# Side-chain replacements in a nanobody against diaminopimelate epimerase

Target, diaminopimelate epimerase from Spirochaetota: MGNLMMKFKVEEIHLASRIGSGTLDVLGTPALIGFMEKTASSYAKTLVSQEKTTVGTKIEMEHLKPSKLDDEIEIEIFPENINDKTMFFKITAYCHSEIVGKASHTRAVIDILKFKEKNNLF

Starting nanobody, numbered sequentially along the chain: DVQLVESGGGLVQPGGSLRLSCAASGRNFSTLIIGWFRQAPGKAREFVVAIAGLGKTYDAVSLEGRFTISRDNAKNTVYLQINSLRPEDTAVYYCASLRYIGDDSLYKPENYGYWGQGTLVTVSS

Co-folded model of the target and the binder:
Amino acid sequence: MGNLMMKFKVEEIHLASRIGSGTLDVLGTPALIGFMEKTASSYAKTLVSQEKTTVGTKIEMEHLKPSKLDDEIEIEIFPENINDKTMFFKITAYCHSEIVGKASHTRAVIDILKFKEKNNLF
Amino acid sequence: DVQLVESGGGLVQPGGSLRLSCAASGRNFSTLIIGWFRQAPGKAREFVVAIAGLGKTYDAVSLEGRFTISRDNAKNTVYLQINSLRPEDTAVYYCASLRYIGDDSLYKPENYGYWGQGTLVTVSS
């Protein structure tokens, strides 16, 4: 374990019943993916110059165990093949010291202004 | 887990220079964010400078660029070049590896999870 992490609290807005991704009051899979991407994105931002950022291009995630309102989720990232064009991550999520999710994730490095112009985001 | 060992501290005269080394062990050195902190007697640990895996650096504004960080991924080592040394630079210098990511997290010692034992720099007055 020598990898970077971020902690999240499960709040009502993260529950499957609130997102609409399921009917139960458990952490929704889309919210867990959101925690994973936030962690990877935050790390990736530390690597690139101010005129650049990263955008997610792929995520494949297995949601292995449920978590409840007020649980603490720890996201651990394992950066791999990091360069100035792409970044790859293995990601593990923990709750109460147990693995609750695993993912692989890819991000592309982009120039912010060029991306906004190309996609009409002004 | 990461193990970090500092070296290169010593006694220098004002205006002199030193290069500190931080040797890292463990996998994936090139992906680590390594910071240098210092602690003068009776004071809190103070952020000096950090370097990310692709070479981007983060400096403490108050140190006015006298501290330059670099990394050699082939040797799993980070270097801190300290120039124009002043008596106020006397401190134990620590290298550390970031553990908790967040806004401005790299500037705060509580977000570093792996620390070296420190190397003493003394600037004679």

All structures and effects on binding were computational predictions, not measurements.

## Variant 1: I33M, K56Y

Once I33M and K56Y were introduced, the nanobody became a much weaker predicted binder. In CDR1, I33 had rested against target helix residues Y43 and T46, whereas methionine only grazed T46. In CDR2, Y56 lay against target L47 and V48 but lacked lysine's hydrogen bond to the V48 backbone. Either loss could have mattered.

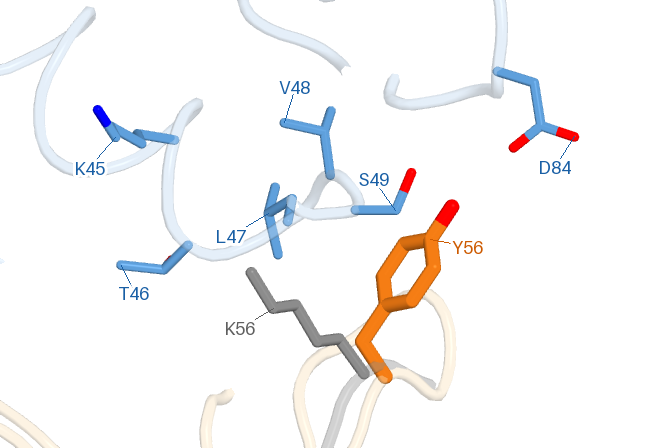
K56Y near target L47 and V48, with the old side chain gray, the new one orange and target residues blue. In every panel, a dashed line is a polar contact in that particular model; some don't hold up in repeat predictions, and the text doesn't count them.

## Variant 2: L54R, R99L, I101V

The predicted effect of L54R, R99L and I101V on binding was positive. In CDR2, R54 kept leucine's contact with target L47 and traded those with I82 and N83 for a salt bridge to D84. In CDR3, L99 and V101 preserved the backbone hydrogen bonds to target M5, although the smaller valine no longer reached M6, S42 or I77. The charge pair was a plausible but unisolated source of the gain. This variant became the running best.

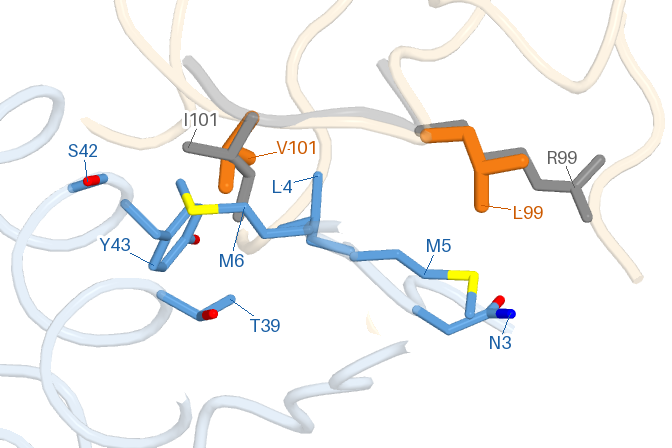
I101V and R99L near target L4, M5 and Y43.

## Variant 3: A52L

The binding outlook for A52L was likely strongly negative. Leucine met target T46 as alanine had, but binder I33 lost target Y43 and binder V101 lost target L4. The extra bulk in CDR2 may have shifted how the nanobody sat on the helix.

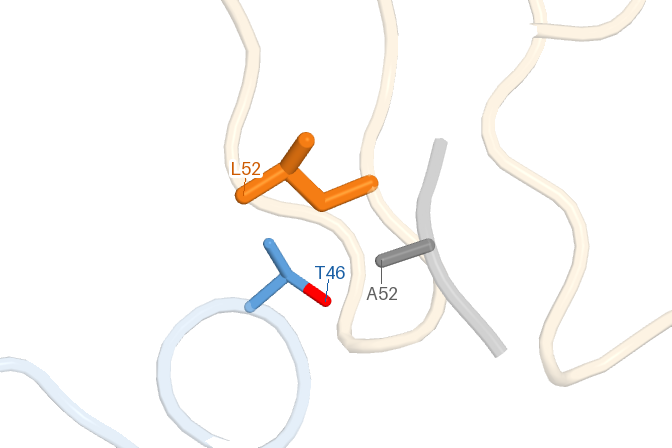
A52L beside target T46.

## Variant 4: R54W, L99I, Y114Q

With R54W, L99I and Y114Q in place, modelled binding became much weaker. W54 lay against target L47 and I82 without the D84 salt bridge. I99 kept the target M5 contacts, while Q114 in CDR3 lost a marginal touch on target N3. The missing charge pair seemed the likeliest cause.

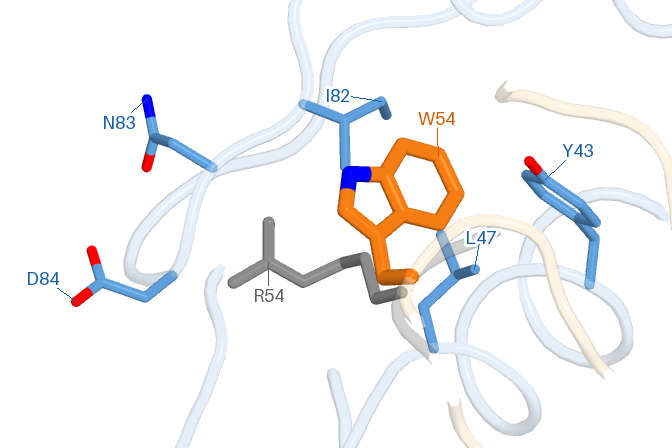
R54W near target L47, I82 and D84.

## Variant 5: L106I, P109E

The computed effect of L106I and P109E on binding was positive. Neither CDR3 position engaged the target consistently before or after, so the contacts did not explain the gain. Both replacements entered the running best.

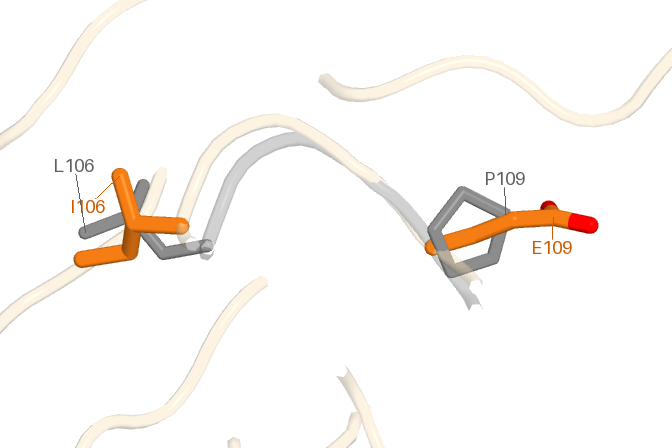
L106I and P109E, with no target residue close enough to draw.

## Variant 6: G53T

For G53T, the predicted binding outlook was strongly negative. Glycine in CDR2 had grazed target L47, and threonine only brushed Y43 and L47. Binder V101 meanwhile exchanged target Y43 for S42. The loop may have needed glycine's small size or backbone freedom.

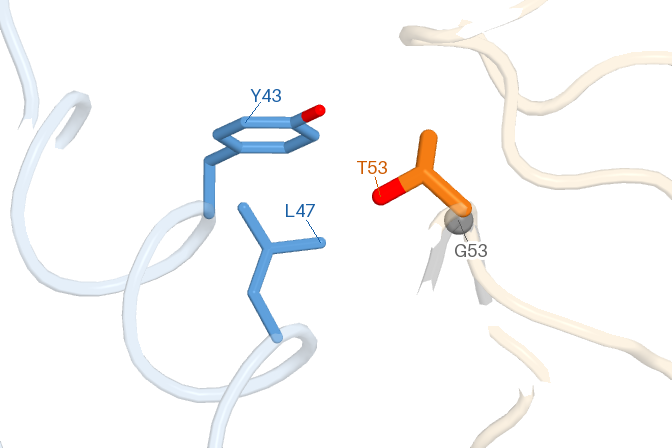
G53T beside target Y43 and L47.

## Variant 7: L99V

Once L99V was introduced, the nanobody became a tighter predicted binder. Valine retained the target M5 contacts, reached M1 and added a backbone hydrogen bond with L4. Binder Y114 also settled against target M1 and hydrogen-bonded to the M1 and G2 backbone. Valine favors an extended backbone, which may have helped CDR3 pair with the target's N-terminal segment. L99V was carried forward.

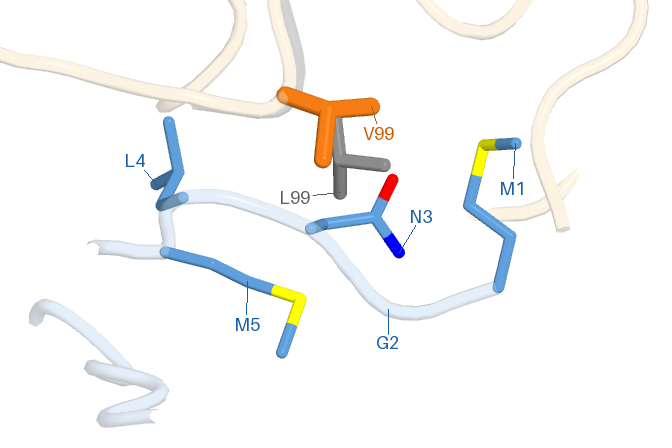
L99V alongside target M1 through M5.

## Variant 8: R54Q, L98R, Y114L

The expected effect of R54Q, L98R and Y114L on binding was strongly negative. The nanobody could not be placed reliably, leaving its new contacts unknown. The replacements removed the charge facing target D84 and the tyrosine bonded to target M1, G2 and N3, and put a charge where CDR3 had skimmed hydrophobic target L4.

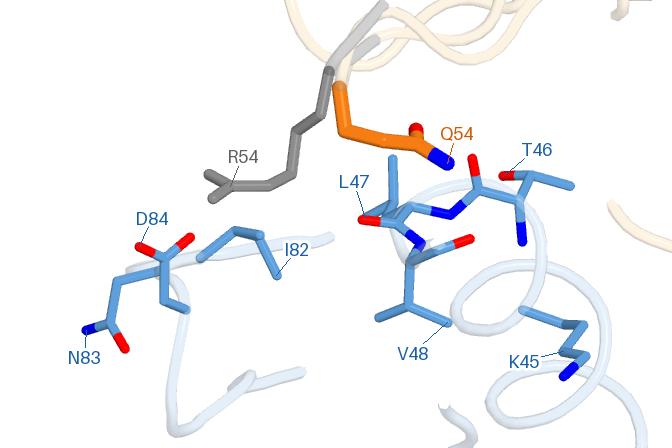
R54Q overlaid on the earlier design's pose, near target L47 and D84.

## Variant 9: Y100Q, G113D

The binding outlook for Y100Q and G113D was likely negative. In CDR3, the Y100 ring had spanned target M5 and K7, but glutamine kept only M5. D113 lost glycine's faint touch on target M1, and neighboring binder Y114 lost its hold on target M1 and G2. Either replacement could have loosened this edge of the interface.

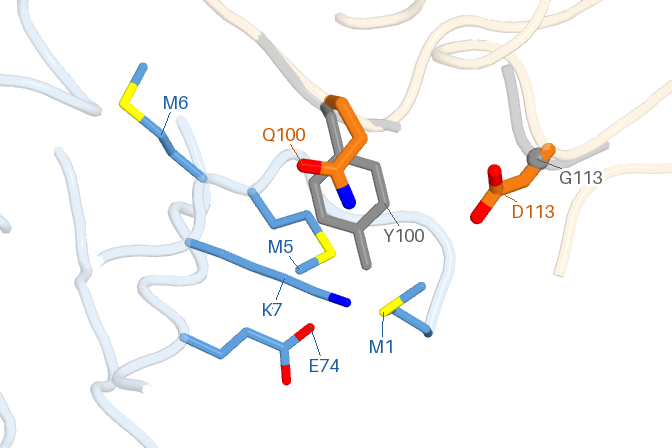
Y100Q and G113D near target M1, M5 and K7.

## Variant 10: R27K, R54E

After R27K and R54E, the nanobody was predicted to bind much more weakly. Position 27 in CDR1 had no lasting target contact with either side chain. E54 touched target L47 and V48 but lost N83 and the D84 salt bridge, and its negative charge may have been repelled by D84.

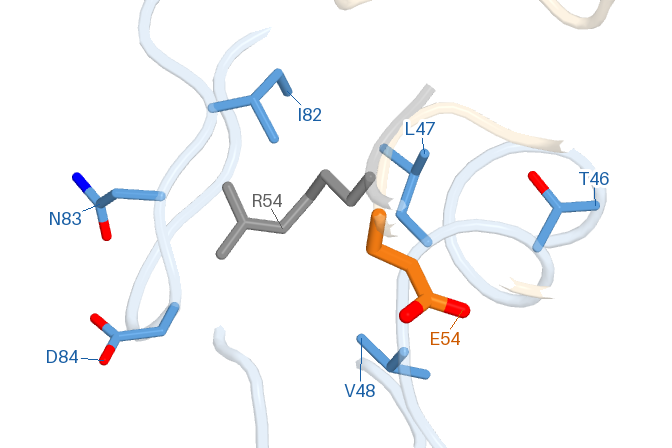
R54E near target L47, V48 and D84.

## Variant 11: R27Y, R54M

The modelled effect of R27Y and R54M on binding was negative. Y27 gained contact with target N3, and flexible M54 fitted against target L47, I82, N83 and D84. The added packing apparently fell short of replacing the salt bridge.

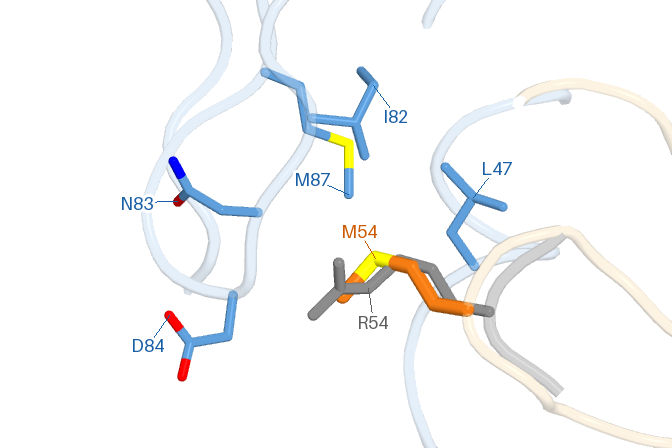
R54M near target L47, I82, N83 and D84.

## Variant 12: G53R

G53R had a strongly negative predicted binding outlook. Arginine leaned on target L47 and I82, where glycine had hardly touched L47, so contacts alone did not explain the loss. Together with G53T, the result suggested that this loop position tolerated side chains poorly.

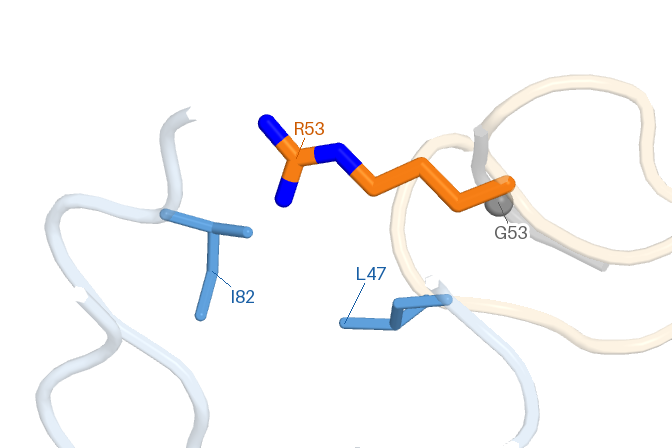
G53R beside target L47 and I82.

## Variant 13: Y58F

With Y58F introduced, predicted binding became neither tighter nor weaker. Without its hydroxyl, the CDR2 ring sat more fully against target T46, while binder V101 lost target Y43. These changes may have offset each other, and the running best kept Y58.

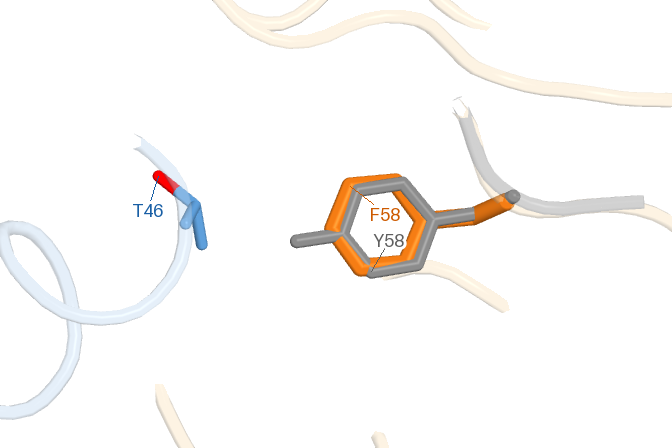
Y58F beside target T46.

## Variant 14: R54F

The computed effect of R54F on binding was strongly negative. Phenylalanine covered target L47, I82 and N83 but could not pair with D84. Nearby, binder Y58 gained a hydrogen bond to the target T46 backbone, while binder K56 lost its T46 contact. This lone replacement gave the clearest evidence that hydrophobic packing was a poor substitute for arginine's charge.

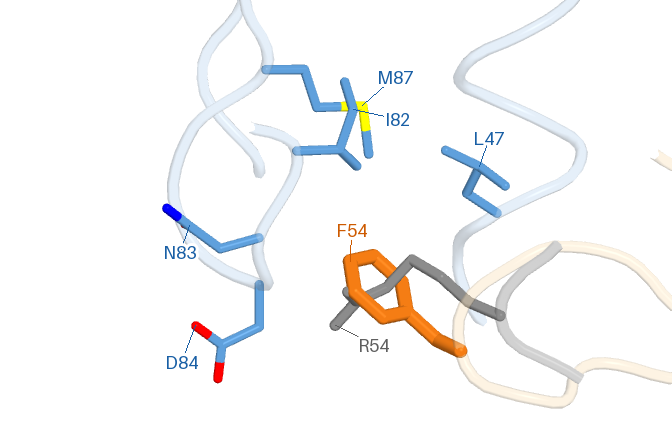
R54F near target L47, I82, N83 and D84.

## Variant 15: R27S, Y58F

The binding outlook for R27S and Y58F was likely neutral. S27 formed a new hydrogen bond to target N3, and F58 again rested on target T46. The added contacts brought no evident benefit, and neither replacement was retained.

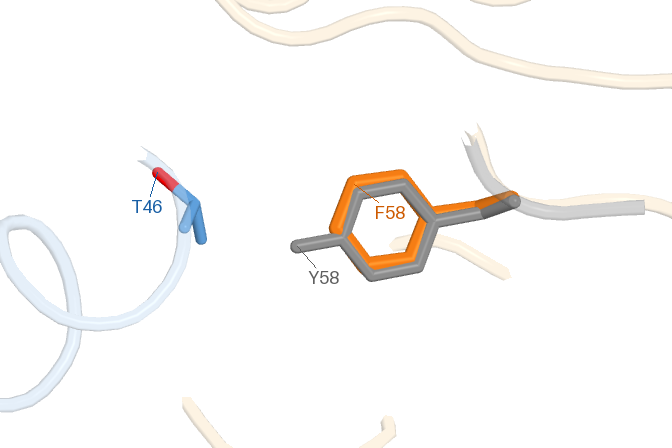
Y58F in this paired variant, beside target T46.

## Variant 16: Y58L

Once Y58L was introduced, the nanobody became a much weaker predicted binder. Leucine reached target T46, but binder K56 lost that residue, binder V101 lost target Y43, and binder Y114 lost its hydrogen bond to target M1. Since phenylalanine had been tolerated, the aromatic ring appeared to matter more than the hydroxyl.

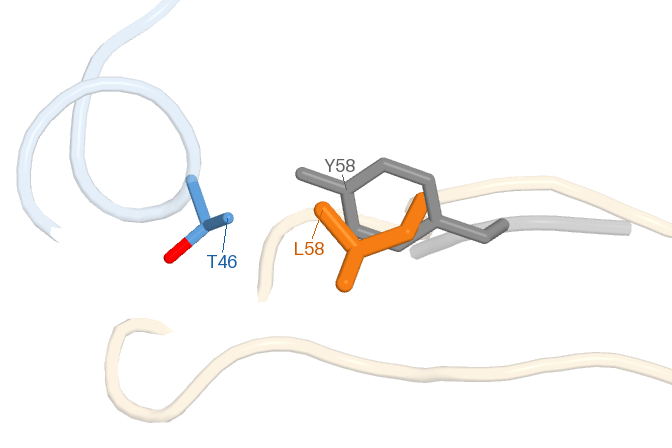
Y58L beside target T46.

## Variant 17: R54D, G102M

The predicted effect of R54D and G102M on binding was strongly negative, and no dependable arrangement of the complex emerged. Aspartate put a like charge where arginine had paired with target D84. Methionine added bulk where the CDR3 glycine had skimmed target M6 and S42. Repulsion, crowding or both could have been responsible.

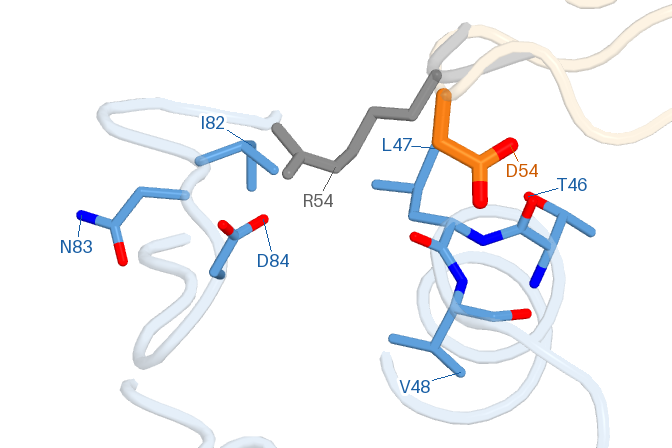
R54D overlaid on the earlier design's pose, near target L47 and D84.

## Variant 18: G113S, Y114E

For G113S and Y114E, the expected binding outlook was strongly negative. The nanobody's placement was too uncertain to assign contacts. Glutamate removed the ring that had lain against target M1 and N3, and serine added a side chain next to M1, so either might have disturbed the hold on the target's N-terminus.

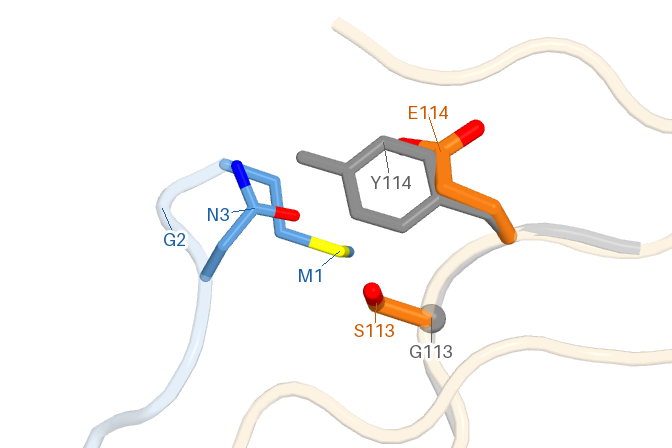
Y114E and G113S overlaid on the earlier design's pose, near target M1, G2 and N3.

## Final design: L54R, R99V, I101V, L106I, P109E

Variant 7 was the best overall, with a confidently modelled interface and far better predicted binding than the starting nanobody.

Final sequence: DVQLVESGGGLVQPGGSLRLSCAASGRNFSTLIIGWFRQAPGKAREFVVAIAGRGKTYDAVSLEGRFTISRDNAKNTVYLQINSLRPEDTAVYYCASLVYVGDDSIYKEENYGYWGQGTLVTVSS

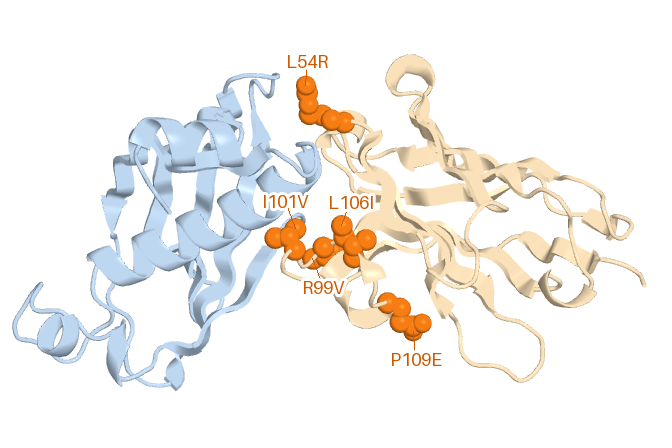
The whole final complex, with the target pale blue, the binder pale orange and side chains that differ from the start as orange spheres.

## What the predictions favored

Along the target's N-terminal segment, the predictions favored backbone pairing by CDR3. Binder V99 hydrogen-bonded with target L4 and M5 and did better than leucine, while binder V101 bonded with target M5 and tucked against L4 and Y43. Aromatic binder residues flanked this pairing, Y100 on target M5 and K7, and Y114 on target M1 through N3. Both tyrosines seemed worth keeping, although neither was replaced alone.

At the target helix and adjacent loop, the predictions favored arginine at binder position 54, long enough to lie along target L47 and charged to pair with D84. Binder T31, I33, A52 and K56 covered target Y43, T46, V48 and P79, and binder position 58 did best with an aromatic ring.

The predictions argued against enlarging binder A52 or G53, even where this added contacts, and against leucine at position 58. Every variant that exchanged binder R54 for an acidic or uncharged residue was also predicted to bind more weakly.